Biochemist: A phenylalanine on a target helix sits in the middle of this site, facing an 87-residue minibinder. The target is a bacterial 4-vinyl reductase (4VR) domain-containing protein.

Target sequence: MSSDKTLQTVKCPDNFTPLFSQAEQIMGSFFGDLQRVPERGDIQISGVRYLLMRTDSLAIELHSELRKTFGEAGARQIRYKLARACGMRDAKMFHERLGVTDPTMKLALGPVHFAHVGWANVDIFPESTPQPNENYFLVYDHPYSFEASSFIDNGITSDHPVCFMNAGYSAGWCEVSFGVELRAEEITCRARGDEKCIFVMAPPQFIEQRSREFRQKAGLL

Starting binder: SDDNLTDEEAKAKAIDLLDRLELSWKFLISFKNDKDPDLKAVEEMYEHNLELAADTLEFLKKHGADTEANIKRLIDITKKGIKEYNA

How do they meet?

Structural biologist: Two binder helices lie against that phenylalanine, F70, and the target's nearby T69, A73 and Q77. The loop between them reaches the target's K81, E181, R183 and P204. All structures and outcomes here are computed predictions, so real binding may differ.

Biochemist: The first round is S24->M. The binder's S24, on helix 1, touches the target's T69 and F70 and hydrogen-bonds to the T69 backbone. What happens?

Structural biologist: Predicted affinity is far lower, and the model cannot place the binder reliably. Methionine lacks the hydroxyl and is probably too long for the space.

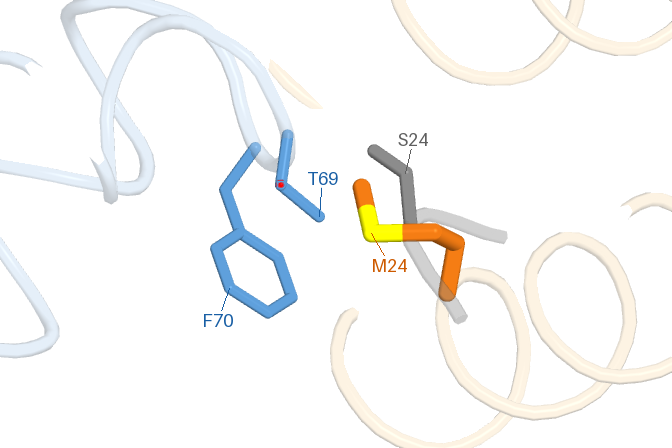
S24->M beside the target's T69 and F70, with the old side chain gray, the new one orange and target residues blue. Only one of the repeated predictions is pictured each time, with dashes for its possible hydrogen bonds; a bond that most other predictions lack is treated as absent in the text.

Biochemist: What about M45->Y on helix 2, where methionine rests against the target's A73 and G74?

Structural biologist: A large predicted loss, with no dependable binding arrangement. Those small target residues probably let the helices approach closely, which suits flexible methionine better than a rigid ring.

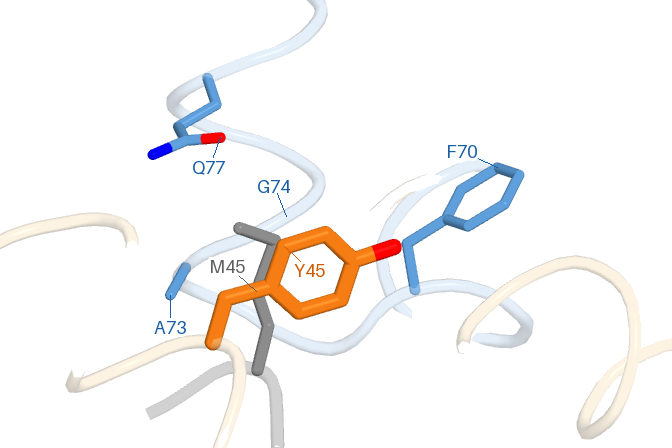
M45->Y with the target's F70, A73, G74 and Q77.

Biochemist: And F31->Y on helix 1? The phenylalanine lies against the target's Q77.

Structural biologist: The modelled interface improves, making this the best design so far. Y31 keeps that contact, hydrogen-bonds to Q77 and touches the target's K81. Its hydroxyl likely suits these polar neighbours.

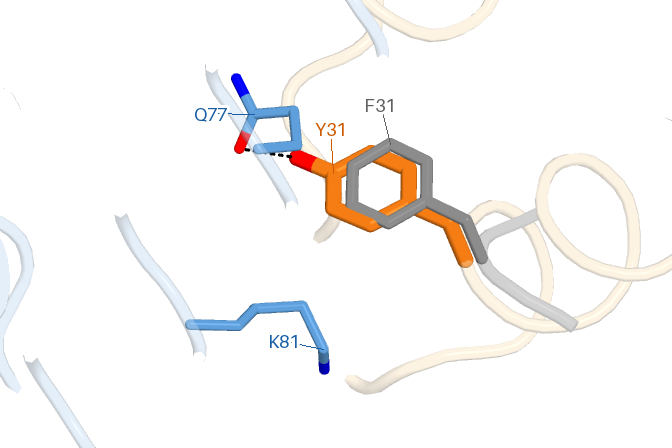
F31->Y with the target's Q77 and K81.

Biochemist: With Y31 carried forward, what does L52->K do? This helix 2 leucine only grazes the target's T69.

Structural biologist: Predicted affinity is about the same, so leucine stays. K52 hydrogen-bonds to the target's K68 backbone, while the binder's R20 shifts its bond from there to T69, perhaps an even trade.

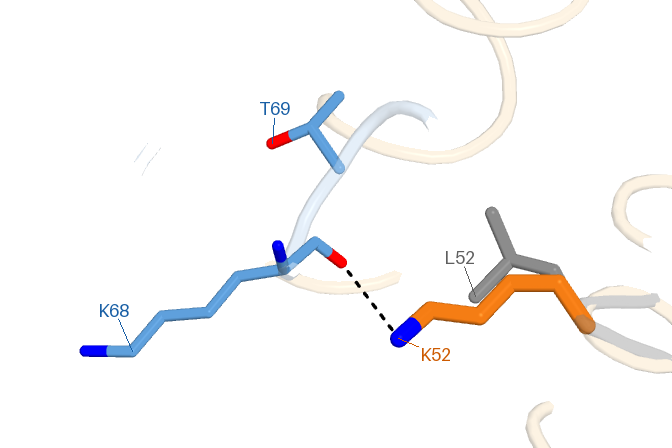
L52->K with the target's K68 and T69.

Biochemist: On helix 1, F27 nestles against the target's F70, Q77 and I78. How does F27->Y fare?

Structural biologist: The model sees little difference, and the swap is not kept. Tyrosine loses the Q77 contact but still meets F70 and I78, so either ring seems to serve.

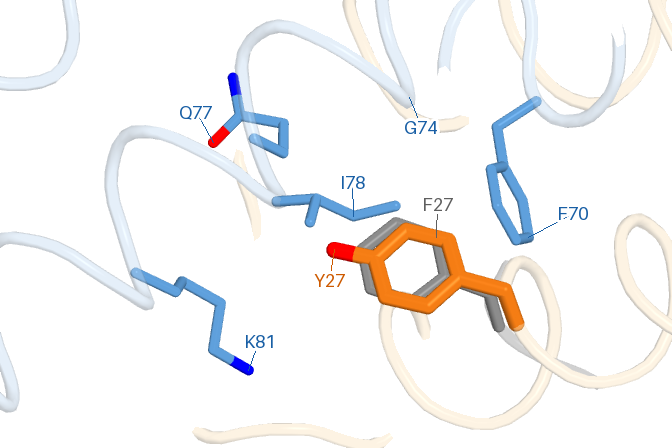
F27->Y with the target's F70, G74, Q77, I78 and K81.

Biochemist: What if S24->Q replaces the serine bonded to the target's T69 backbone?

Structural biologist: The design is far less likely to bind, by the model, and finds no convincing fit. Glutamine can form hydrogen bonds, so its length is the likelier problem.

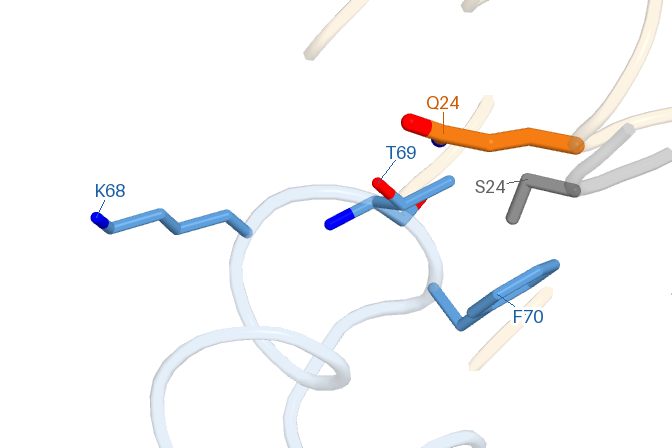
S24->Q with the target's K68, T69 and F70.

Biochemist: And F27->R, replacing the ring that meets the target's F70, Q77 and I78?

Structural biologist: The modelled interface deteriorates sharply, leaving the binder's placement uncertain. Arginine presumably brings a charge into a hydrophobic patch that favors an aromatic ring.

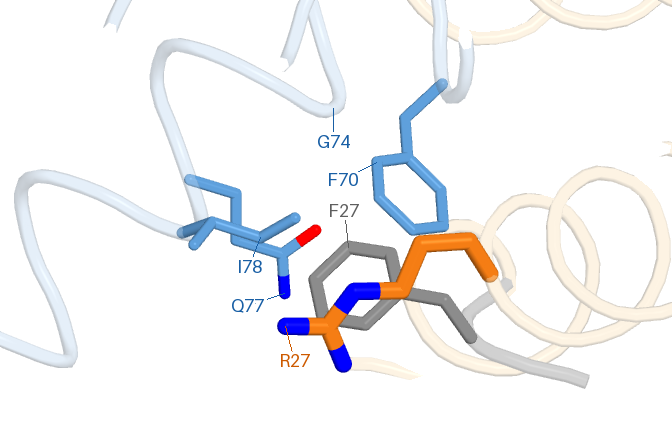
F27->R with the target's F70, G74, Q77 and I78.

Biochemist: In the binder's loop, P37 just brushes the target's R183. What comes of P37->L?

Structural biologist: Predicted affinity is much lower. Leucine reaches the target's Q77, and the binder's D36 leaves P204 for salt bridges with the target's K81 and R84. The binder's K35 also loses its salt bridge to E181. Proline may hold a loop shape worth more than the new contacts.

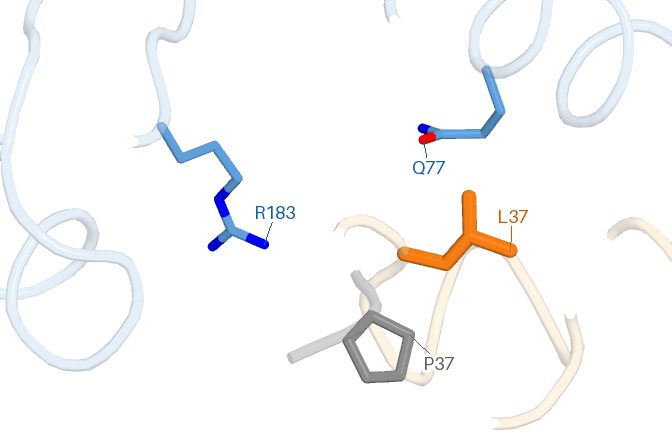
P37->L with the target's Q77 and R183.

Biochemist: That loop's K35 leans on the target's E181 and pairs with its charge. What about K35->A?

Structural biologist: There is no real predicted change, and lysine stays. Alanine hardly reaches E181, suggesting the salt bridge adds little, as is common when water competes for the charges.

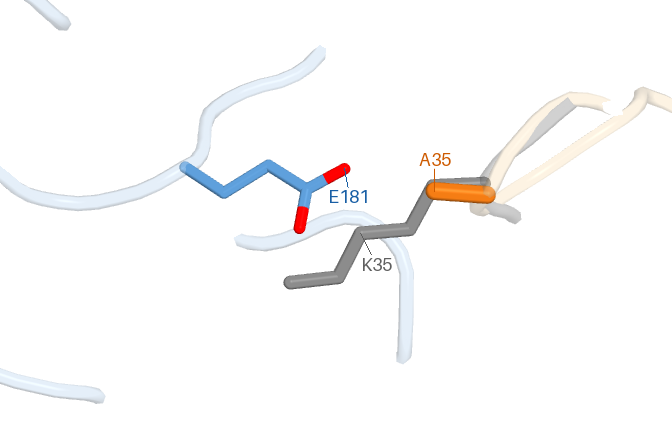
K35->A with the target's E181.

Biochemist: And D38->Y, where the loop aspartate skims the target's Q77 and R183?

Structural biologist: This round brings a large predicted loss. The Y38 backbone hydrogen-bonds to Q77, but the binder's K35 loses E181 and its D36 loses a backbone bond to R183. The bulky ring may displace the loop.

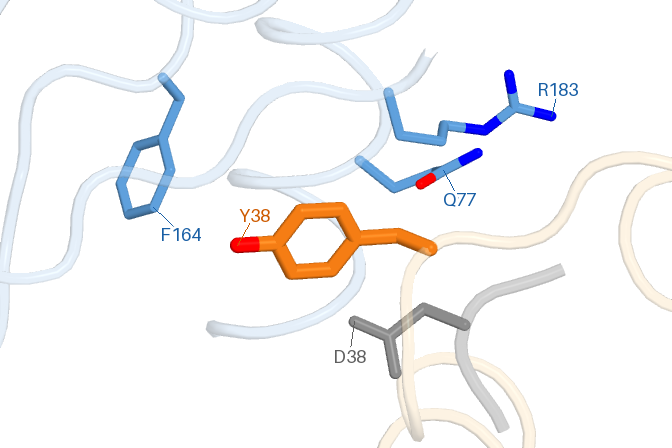
D38->Y with the target's Q77, F164 and R183.

Biochemist: On helix 1, R20 touches the target's T69 and hydrogen-bonds to the K68 backbone. How does R20->W do?

Structural biologist: By the model, binding is much less likely. Tryptophan still touches T69 but loses the hydrogen bond, which probably depends on arginine's long, flexible reach.

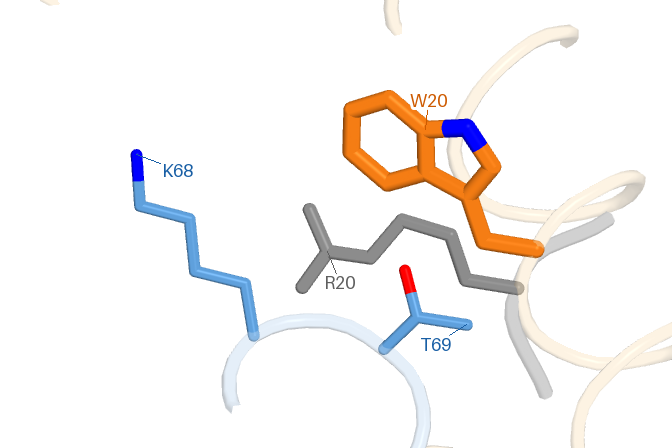
R20->W with the target's K68 and T69.

Biochemist: What does S24->F do at the serine against the target's T69 and F70?

Structural biologist: Predicted affinity falls steeply, and no trustworthy complex emerges. With methionine, glutamine and phenylalanine all faring alike, this spot appears to need a small side chain, perhaps with a hydroxyl.

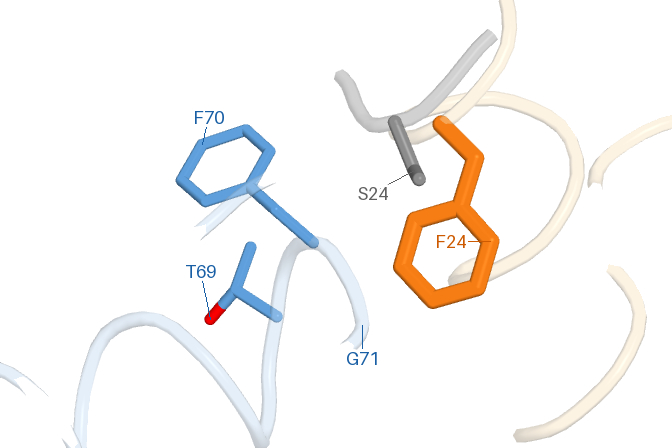
S24->F with the target's T69, F70 and G71.

Biochemist: K13->E reverses a charge on helix 1, where the lysine has no lasting target contact. What follows?

Structural biologist: The modelled interface is essentially unchanged, so K13 remains. Glutamate finds no stable partner either, probably being too distant.

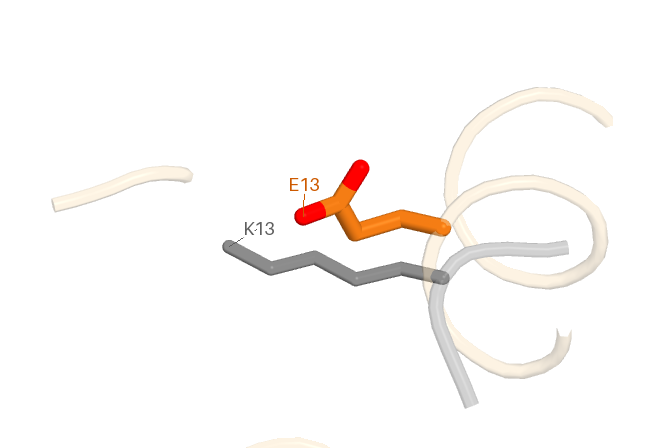
K13->E, with no target residue near enough to draw.

Biochemist: And K35->Y, at the lysine paired with the target's E181?

Structural biologist: Predicted affinity holds level, and lysine again stays. Tyrosine touches and hydrogen-bonds to E181, while the binder's D36 loses its backbone bond to R183. The position seems tolerant.

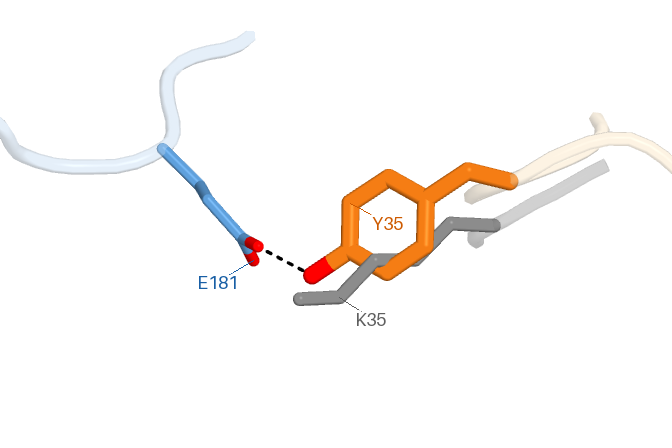
K35->Y with the target's E181.

Biochemist: L23->A shortens a helix 1 leucine lying against the target's F70. What is the result?

Structural biologist: The design is about as likely to bind, by the model, and leucine is retained. Alanine still touches F70, so the extra bulk appears dispensable.

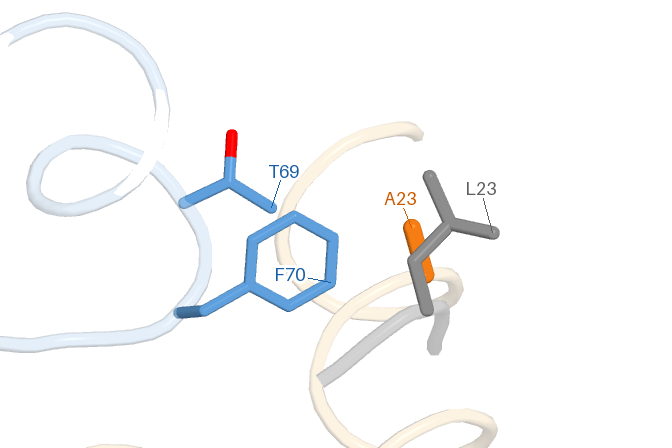
L23->A with the target's T69 and F70.

Biochemist: A41->V enlarges a helix 2 alanine that meets the target's Q77. How does that go?

Structural biologist: The modelled interface deteriorates badly. Valine still meets Q77, but the binder's Y31 loses its Q77 hydrogen bond and its K81 contact. The branched side chain probably crowds this junction.

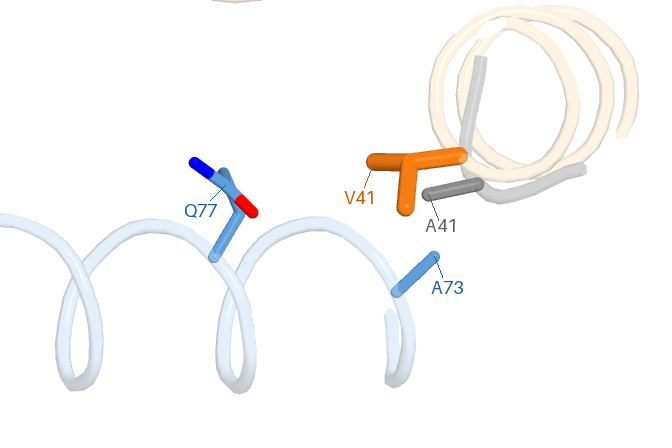
A41->V with the target's A73 and Q77.

Biochemist: The loop's D36 sits near the target's similarly charged E181, touches P204 and bonds to R183 through its own backbone. What about D36->Y?

Structural biologist: Predicted affinity is higher, and Y36 joins Y31 in the best design so far. It keeps the backbone bond and the P204 contact and settles against E181, where the binder's K35 now keeps only its salt bridge. Relief of charge repulsion and broader packing may both contribute.

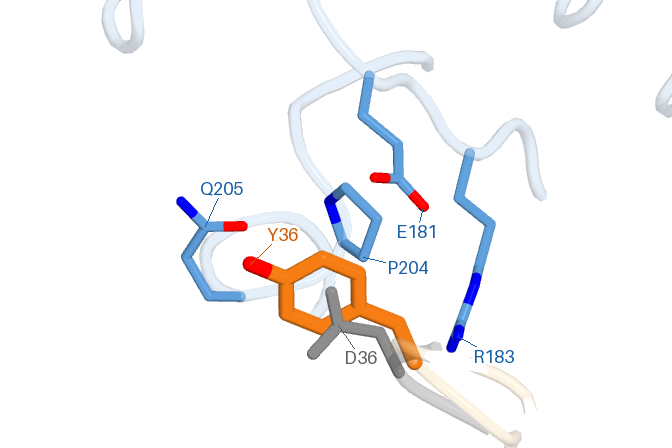
D36->Y with the target's E181, R183, P204 and Q205.

Biochemist: On that design, what does L52->F do, at the leucine grazing the target's T69?

Structural biologist: It gives a predicted gain and is kept. F52 rests against T69, so the ring likely fills space that leucine and lysine leave open.

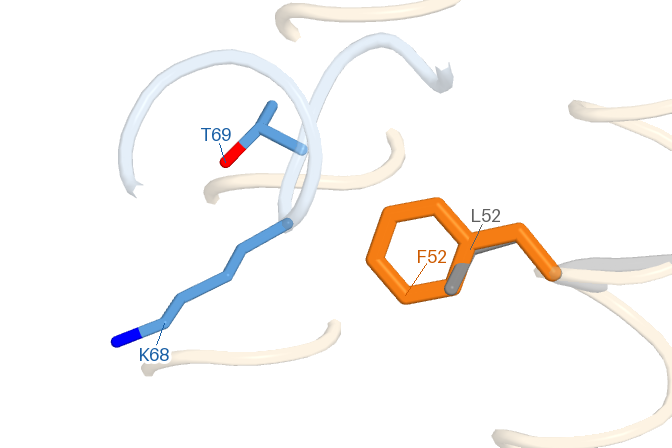
L52->F with the target's K68 and T69.

Biochemist: Which design ranks highest overall?

Structural biologist: The one carrying F31->Y/D36->Y/L52->F. Its interface is confidently modelled, and its predicted affinity is far higher than the starting binder's.

Final binder: SDDNLTDEEAKAKAIDLLDRLELSWKFLISYKNDKYPDLKAVEEMYEHNLEFAADTLEFLKKHGADTEANIKRLIDITKKGIKEYNA

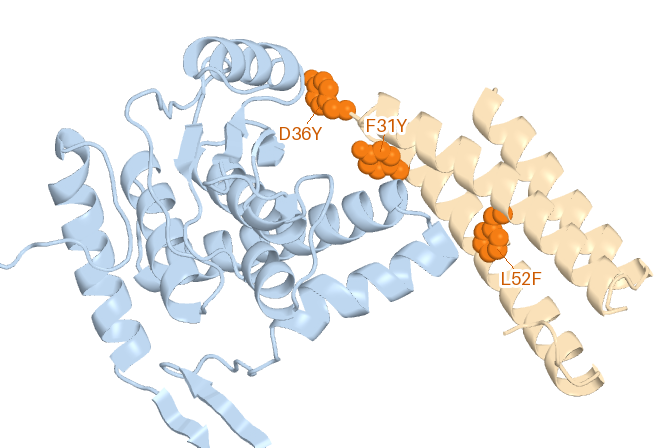
The final complex, with the target pale blue, the binder pale orange and the side chains from F31->Y/D36->Y/L52->F as orange spheres.

Biochemist: So what does this target want from a binder?

Structural biologist: The predictions favor a close fit around the target's T69 and F70. On the binder, that means a small serine at 24 and an arginine at 20, both bonding to target backbone, with an aromatic ring at 27 and phenylalanine at 52. The binder's H48 also bonds to backbone there, and its D34 pairs with the target's K81, though no swap tests either.

Along the target's A73 to Q77, they favor a flexible methionine at binder position 45, a small alanine at 41 and a hydrogen-bonding tyrosine at 31. In the loop, tyrosine at 36 suits the target's E181 and P204 better than aspartate does. Binder positions 13, 23 and 35 tolerate the swaps tried.

The predictions argue against extra bulk at 24, 41 or 45, arginine at 27, tryptophan at 20, and disturbing the loop at P37 or D38, where new contacts come at the cost of existing ones.